Engineer: What surface does this 68-residue minibinder cover on its target, a GAF domain-containing protein from Alphaproteobacteria?

The target sequence is: MPRHTYDPGGIAAVMAEASAEPGQPDTLFRAVDDLTRETVGHILFTVLANLPKSGEVERMHSSRPREYPLLGRKRMGPTPWGDRVLKDGRTWFGRNADDIRWAFPDHELILSLGCESCLNAPVRYDGRVLGVISVLGPEGAYEEEDLGLLALLTPYLVPPLLSAQTTPRSIS

The starting binder is: MTPEERALRRRLGRAFLKSPGSFTDEELAEYIPIFAPITGKIALVHMRENGADPALIALAERRLAEFQ

The two are predicted to dock like this:
Amino acid sequence: MPRHTYDPGGIAAVMAEASAEPGQPDTLFRAVDDLTRETVGHILFTVLANLPKSGEVERMHSSRPREYPLLGRKRMGPTPWGDRVLKDGRTWFGRNADDIRWAFPDHELILSLGCESCLNAPVRYDGRVLGVISVLGPEGAYEEEDLGLLALLTPYLVPPLLSAQTTPRSIS
Amino acid sequence: MTPEERALRRRLGRAFLKSPGSFTDEELAEYIPIFAPITGKIALVHMRENGADPALIALAERRLAEFQ
């Protein structure tokens, strides 16, 4: 029997439905955003593309586009967070405001939204980290086990992240 | 929906996604309106794949449709 893990079959069925719909890559980004919001909740949900040549991440999806617009970039490497998440492809759980300050150069804006905890799950593909799911909410909103849900969702973001890399000029 | 109801929805959704087999088919059908829209669809898929009583599947389908 499987260990205590999320049900992959039901998630796969819903994501297959979303994958078949027009409007990609945004349709899949929204499906993961919506599932995450329904289950763990968030103040801010983003999908970030990894740009290793410049040490940056680029925002490919944002639940708060006024504060965090699409195609915004930030330098996330070389830093300890970048080494863990972007280089080593490991999840990260920021538990409080100090963790947010440690991880993110834009922490003042993040904290101003009420975001004091964070879940990060790297989207790993072919030995690379293509991007990161980033989920932010108030202190106490998340548990270590929530990273398991996000890790299960990351494969569904491989096609939209690869697609965004081949057509980087615009996002609708 | 009140903040308390949203918190309950998230707690039940988390529990379901972590351990679907810990829920009876009756509970899943009853909780569909709480889970909807995406988590409710996942619960319905789970019920179908595990051979739930057709009457409970029909009930779950009706409850899910009420969110549309």

Analyst: It covers a mostly helical patch and the adjoining loops, where hydrophobic side chains lie among acidic ones. All the structures and binding outcomes we discuss are computed, and none is measured.

Engineer: Each trial mutates the binder and is compared with the baseline, the best design so far. What do Arg9 to Tyr and Val45 to Leu do together?

Analyst: Arg9, in helix 1, grazes target Glu38, and Val45, in helix 3, rests on target Ala13. The predicted effect is negative. No reliable binding arrangement emerges, and neither mutation can be blamed alone.

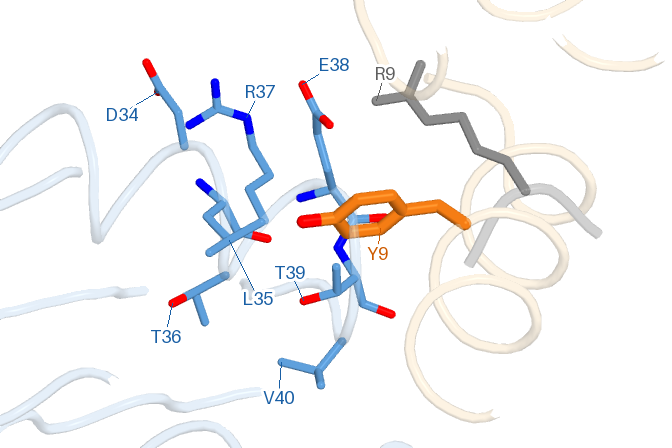
Arg9 to Tyr is overlaid on the earlier pose, with the old side chain gray, the new one orange and target residues, including Glu38 and Thr39, blue. Each close-up shows one of several predicted models, with close polar atoms joined by dashes; the description keeps to bonds found in a majority of the models.

Engineer: What about Arg14 to Ala?

Analyst: Arg14, in helix 1, lies against target Val40, hydrogen-bonds to the backbone of target Ala141 and forms a salt bridge with target Asp146. Predicted affinity is lower. The complex is uncertain, but losing a positive charge beside an acidic patch is a likely cost.

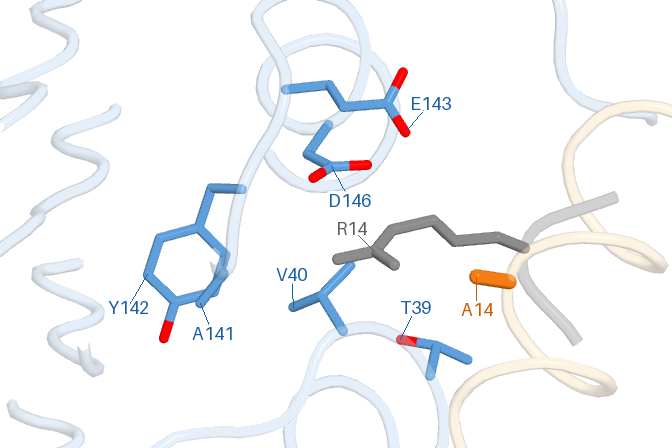
Arg14 to Ala is shown with target Val40, Ala141 and Asp146.

Engineer: And Ile38 to Ser?

Analyst: Ile38, in helix 3, sits against target Asp34 and Leu35, with a backbone hydrogen bond to target Glu38. The mutation is computed to be unfavorable, with no dependable placement. Serine is probably too small and polar to cover that surface.

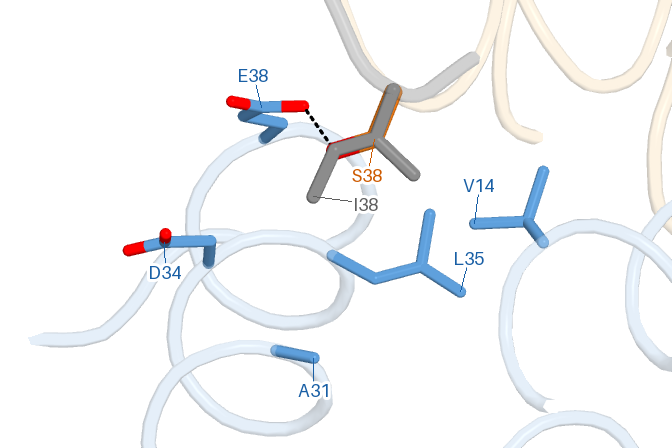
Ile38 to Ser appears beside target Asp34, Leu35 and Glu38.

Engineer: How does Arg14 to Lys fare?

Analyst: The arginine meets target Val40, Ala141 and Asp146. With lysine the modelled interaction gets stronger, and this becomes the baseline. Lys14 gives up the first two contacts but forms salt bridges with both target Glu143 and Asp146, while binder Arg10 gains contact with target Glu38. Pairing one charge with two acids may explain the gain.

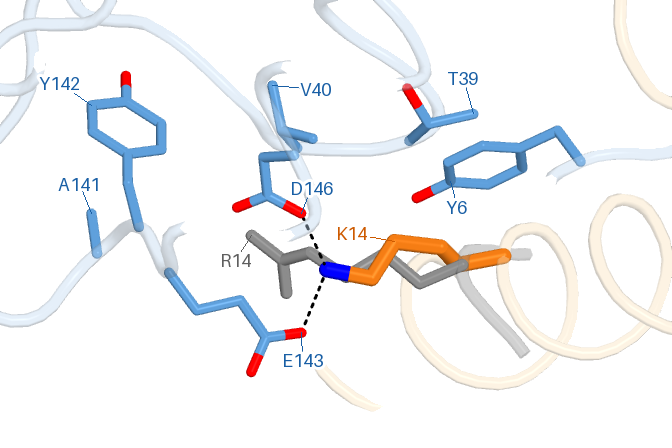
Arg14 to Lys is shown with target Val40, Glu143 and Asp146.

Engineer: What happens with Ile38 to Tyr?

Analyst: In this baseline Ile38 touches target Asp34, Leu35 and Glu38. Predicted affinity is lower. Tyrosine keeps the backbone hydrogen bond and reaches target Val14 and Ala31, but stops packing against target Glu38. Its rigid, polar-tipped ring may fit poorly despite the longer reach.

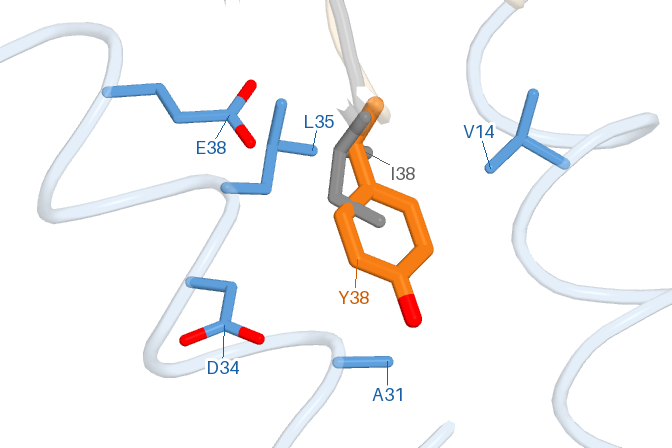
Ile38 to Tyr appears among target Val14, Ala31, Asp34 and Leu35.

Engineer: What about Arg10 to Lys with Ile42 to Leu?

Analyst: Arg10, in helix 1, lies along target Glu38, Thr39 and Val40. Ile42, in helix 3, nestles among target Gly10, Ile11, Val14 and Leu35. The pair is computed to be unfavorable. Lys10 trades target Glu38 for Gly41 and hydrogen-bonds to the backbone of target Val40, while binder Arg9 and Ile38 pick up target Glu38 and Val14, respectively. Leu42 loses target Ile11 and Leu35, a plausible cost, though the trial does not separate the mutations.

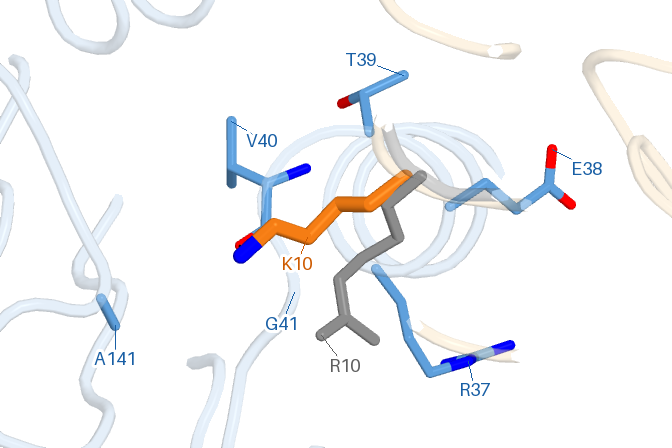
Arg10 to Lys is shown with target Glu38, Thr39, Val40 and Gly41.

Engineer: And Pro37 to Ile?

Analyst: Pro37 begins helix 3 and only brushes target Glu38. The modelled interaction gets much weaker, and the binder has no convincing placement. So faint a contact does not explain this; a beta-branched residue may disturb the start of the helix.

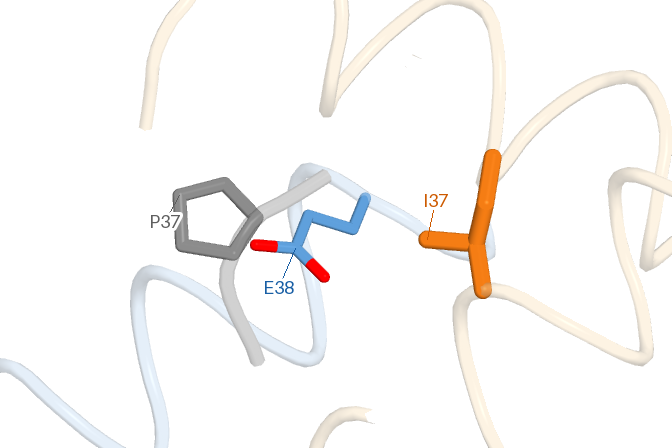
Pro37 to Ile is overlaid on the earlier pose beside target Glu38.

Engineer: What does Lys18 to Ala do?

Analyst: Lys18, in helix 1, rests against target Tyr6 and Glu145, forming a salt bridge with the latter. The predicted effect is negative. The new geometry is uncertain, but alanine presumably lacks both the reach and the charge for those partners.

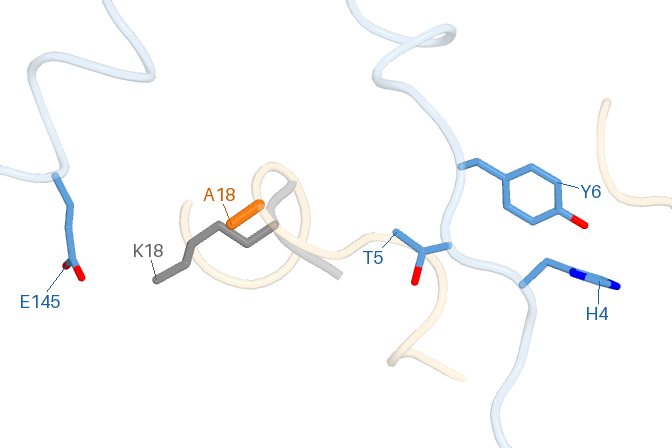
Lys18 to Ala appears with target Tyr6 and Glu145.

Engineer: How about Pro20 to Val?

Analyst: Pro20, in the loop after helix 1, leans on target Asp7. Predicted affinity is far lower, with no trustworthy arrangement. Proline restricts the backbone, so it may hold this loop in a shape that valine cannot maintain.

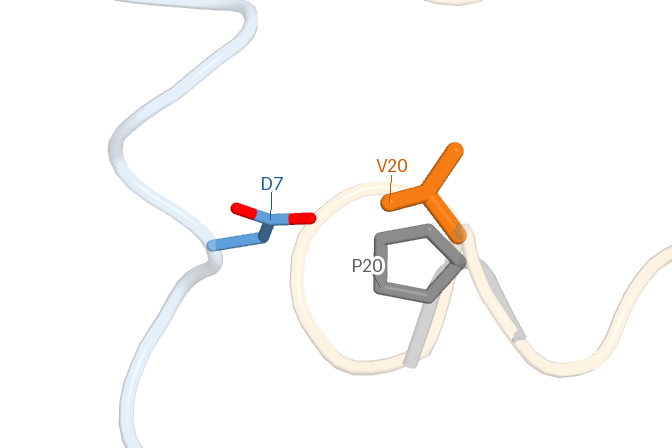
Pro20 to Val is shown beside target Asp7.

Engineer: And Pro20 to His?

Analyst: This replaces the same contact with target Asp7, and the modelled interaction gets weaker. His20 only skims target His4, Thr5 and Asp7. The binder shifts, and its Arg10 loses target Thr39 and Val40, suggesting that the loop helps position helix 1.

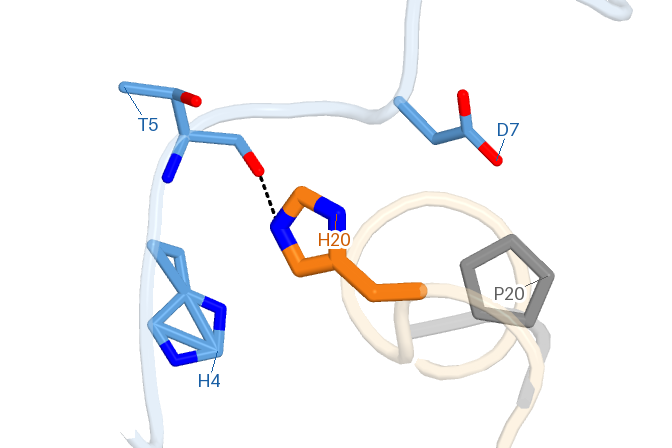
Pro20 to His appears with target His4, Thr5 and Asp7.

Engineer: What about Pro20 to Tyr?

Analyst: Again the proline starts against target Asp7. The predicted effect is strongly negative, and the new contacts cannot be assigned. A large aromatic ring apparently cannot replace proline's backbone constraint either.

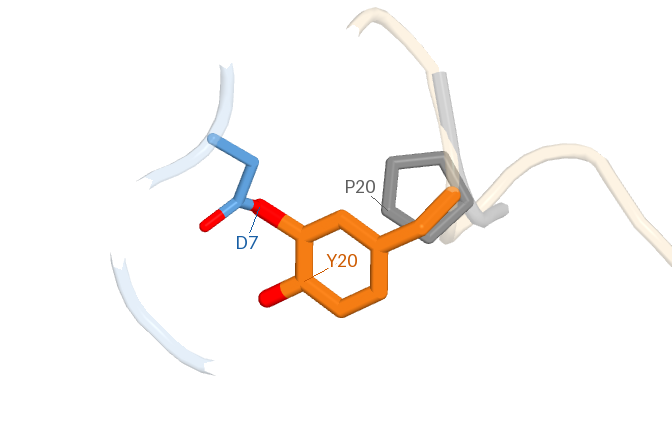
Pro20 to Tyr is shown next to target Asp7.

Engineer: What comes of Ile38 to Pro?

Analyst: Ile38 covers target Asp34, Leu35 and Glu38 and makes its backbone hydrogen bond to the last. The mutation is computed to be highly unfavorable, with no reliable complex. Proline has no amide hydrogen, so it could break that bond as well as lose packing.

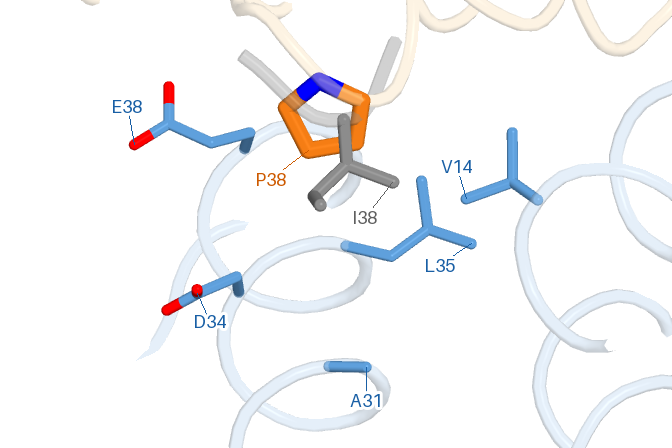
Ile38 to Pro appears with target Asp34, Leu35 and Glu38.

Engineer: And Ile38 to Met?

Analyst: Isoleucine has those same three target partners. Predicted affinity is higher, so Met38 joins the baseline. It keeps all three and the backbone bond while adding target Val14 and Ala31, and binder Arg10 gains target Gly41. Tyrosine also reaches those two extra residues, so methionine's advantage probably lies in its slim, flexible shape.

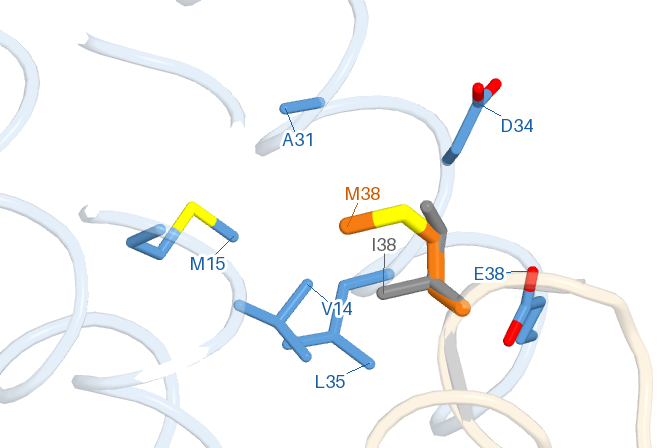
Ile38 to Met is shown among target Val14, Ala31, Asp34, Leu35 and Glu38.

Engineer: How do Gly21 to Ser and Pro37 to Glu fare together?

Analyst: Gly21, in a loop, has no lasting target contact, and Pro37 grazes target Glu38. The predicted effect is positive, and both carry forward. Ser21 still has no steady partner, while Glu37 makes a backbone hydrogen bond to target Glu38. Binder Lys41 gains target Val14, and binder Arg10 loses target Gly41. The new amide hydrogen may help, but isoleucine offers one too, so that cannot be the whole explanation. Neither mutation earns the credit alone.

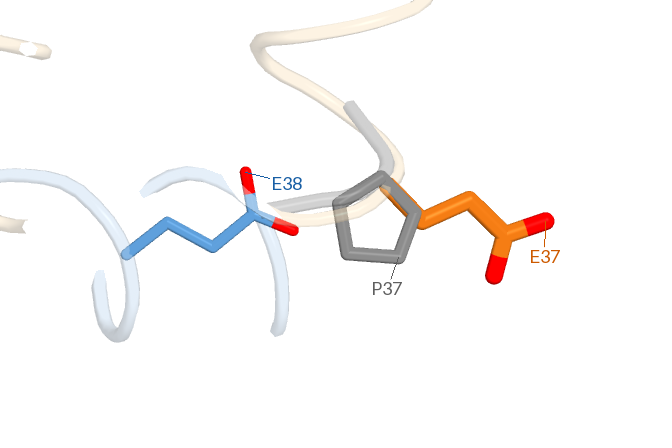
Pro37 to Glu appears beside target Glu38.

Engineer: What about Arg9 to Gln?

Analyst: Arg9 makes only glancing contact with target Glu38. Predicted affinity is much lower, and the placement is uncertain. The contact does not account for so large a change, though positive charge near this acidic surface may matter.

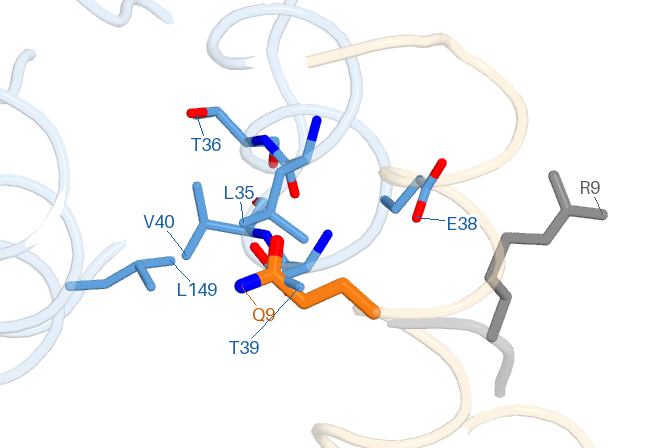
Arg9 to Gln is overlaid on the earlier pose near target Glu38 and Thr39.

Engineer: And Met38 to Phe?

Analyst: Met38 spans target Val14, Ala31, Asp34, Leu35 and Glu38. The modelled interaction gets far weaker, without a dependable arrangement. As with tyrosine, a rigid ring probably cannot adapt to this site.

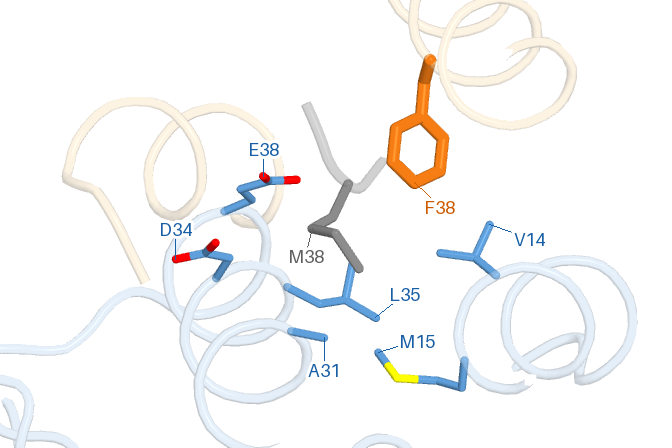
Met38 to Phe is overlaid on the earlier pose among target Val14, Ala31 and Leu35.

Engineer: What does Pro20 to His do on the current baseline?

Analyst: Pro20 still rests on target Asp7. Here the mutation is computed to be very unfavorable, and no clear placement results. The loop seems to need proline in this background too.

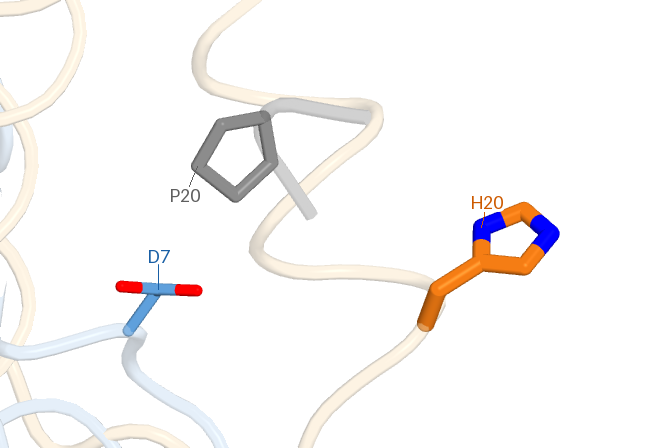
Pro20 to His is overlaid on the earlier pose beside target Asp7.

Engineer: How about Lys14 to Arg with Ile42 to His?

Analyst: Lys14 touches target Thr39 and bridges target Glu143 and Asp146, while Ile42 sits among target Gly10, Ile11, Val14 and Leu35. The predicted effect is strongly negative, leaving the contacts uncertain. The pair reverses an earlier gain and puts a polar ring at a hydrophobic site, so both mutations may contribute.

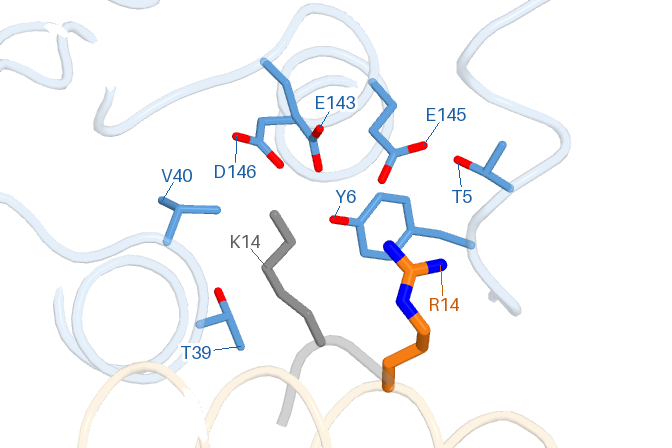
Lys14 to Arg is overlaid on the earlier pose with target Thr39, Glu143 and Asp146.

Engineer: And Ala36 to Gly?

Analyst: Ala36, in the loop just before helix 3, lies against target Glu38. Predicted affinity is far higher, and this becomes the baseline. Gly36 hardly meets that glutamate, so contacts alone do not explain the gain. Removing the methyl group may give target Glu38 room, or let the binder's backbone turn more easily around it.

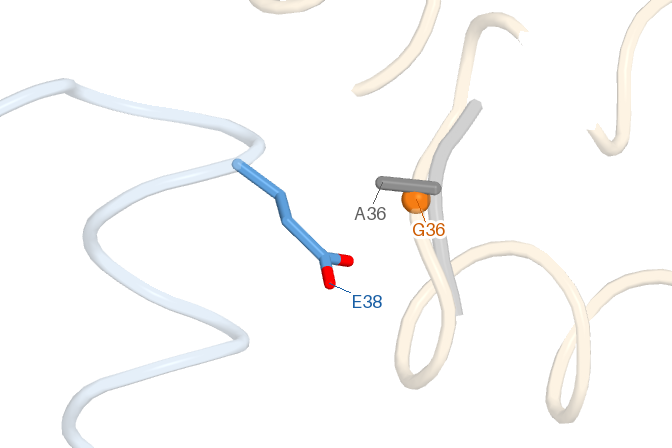
Ala36 to Gly is shown beside target Glu38.

Engineer: Which design is best overall?

Analyst: The one carrying Arg14 to Lys, Gly21 to Ser, Ala36 to Gly, Pro37 to Glu and Ile38 to Met. Its predicted affinity is far higher than that of the start, and its interface is modelled with confidence.

Its sequence is: MTPEERALRRRLGKAFLKSPSSFTDEELAEYIPIFGEMTGKIALVHMRENGADPALIALAERRLAEFQ

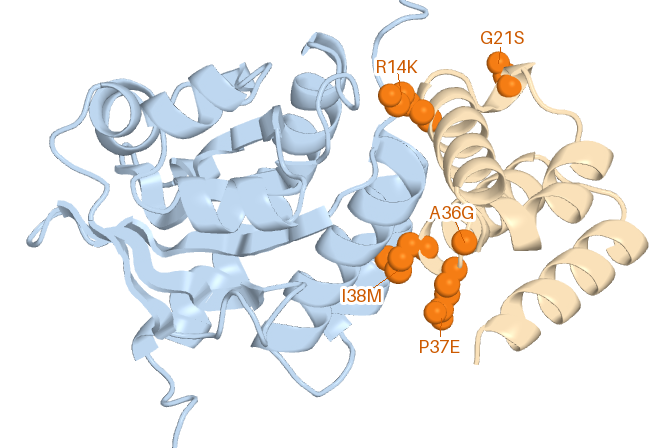
The whole final complex shows the target in pale blue and the binder in pale orange, with side chains that differ from the start as orange spheres.

Engineer: So what does this target want from a binder?

Analyst: Along binder helix 1, the predictions favor positive charges facing the target's acids: Lys14 for target Glu143 and Asp146, Lys18 for target Glu145, and Arg9 near target Glu38. Binder Arg10 covers target Thr39 and Val40. Binder Leu17, untested here, lies against target Tyr6, Ile11, Thr39 and Leu149 and bonds backbone to backbone with target Asp7. In the binder's loops, proline is favored at 20 and glycine at 36.

In helix 3, the favored design surrounds target Glu38 with backbone hydrogen bonds from binder Glu37, Met38 and Thr39, plus a side-chain bond from that threonine. The hydrophobic patch around target Val14 and Leu35 takes a flexible methionine at binder position 38 and isoleucine at 42, although 42 is varied only in paired mutations.

The predictions disfavor removing the binder's charges at 9, 14 or 18, replacing Pro20, putting isoleucine at 37, and placing serine, proline or an aromatic ring at 38.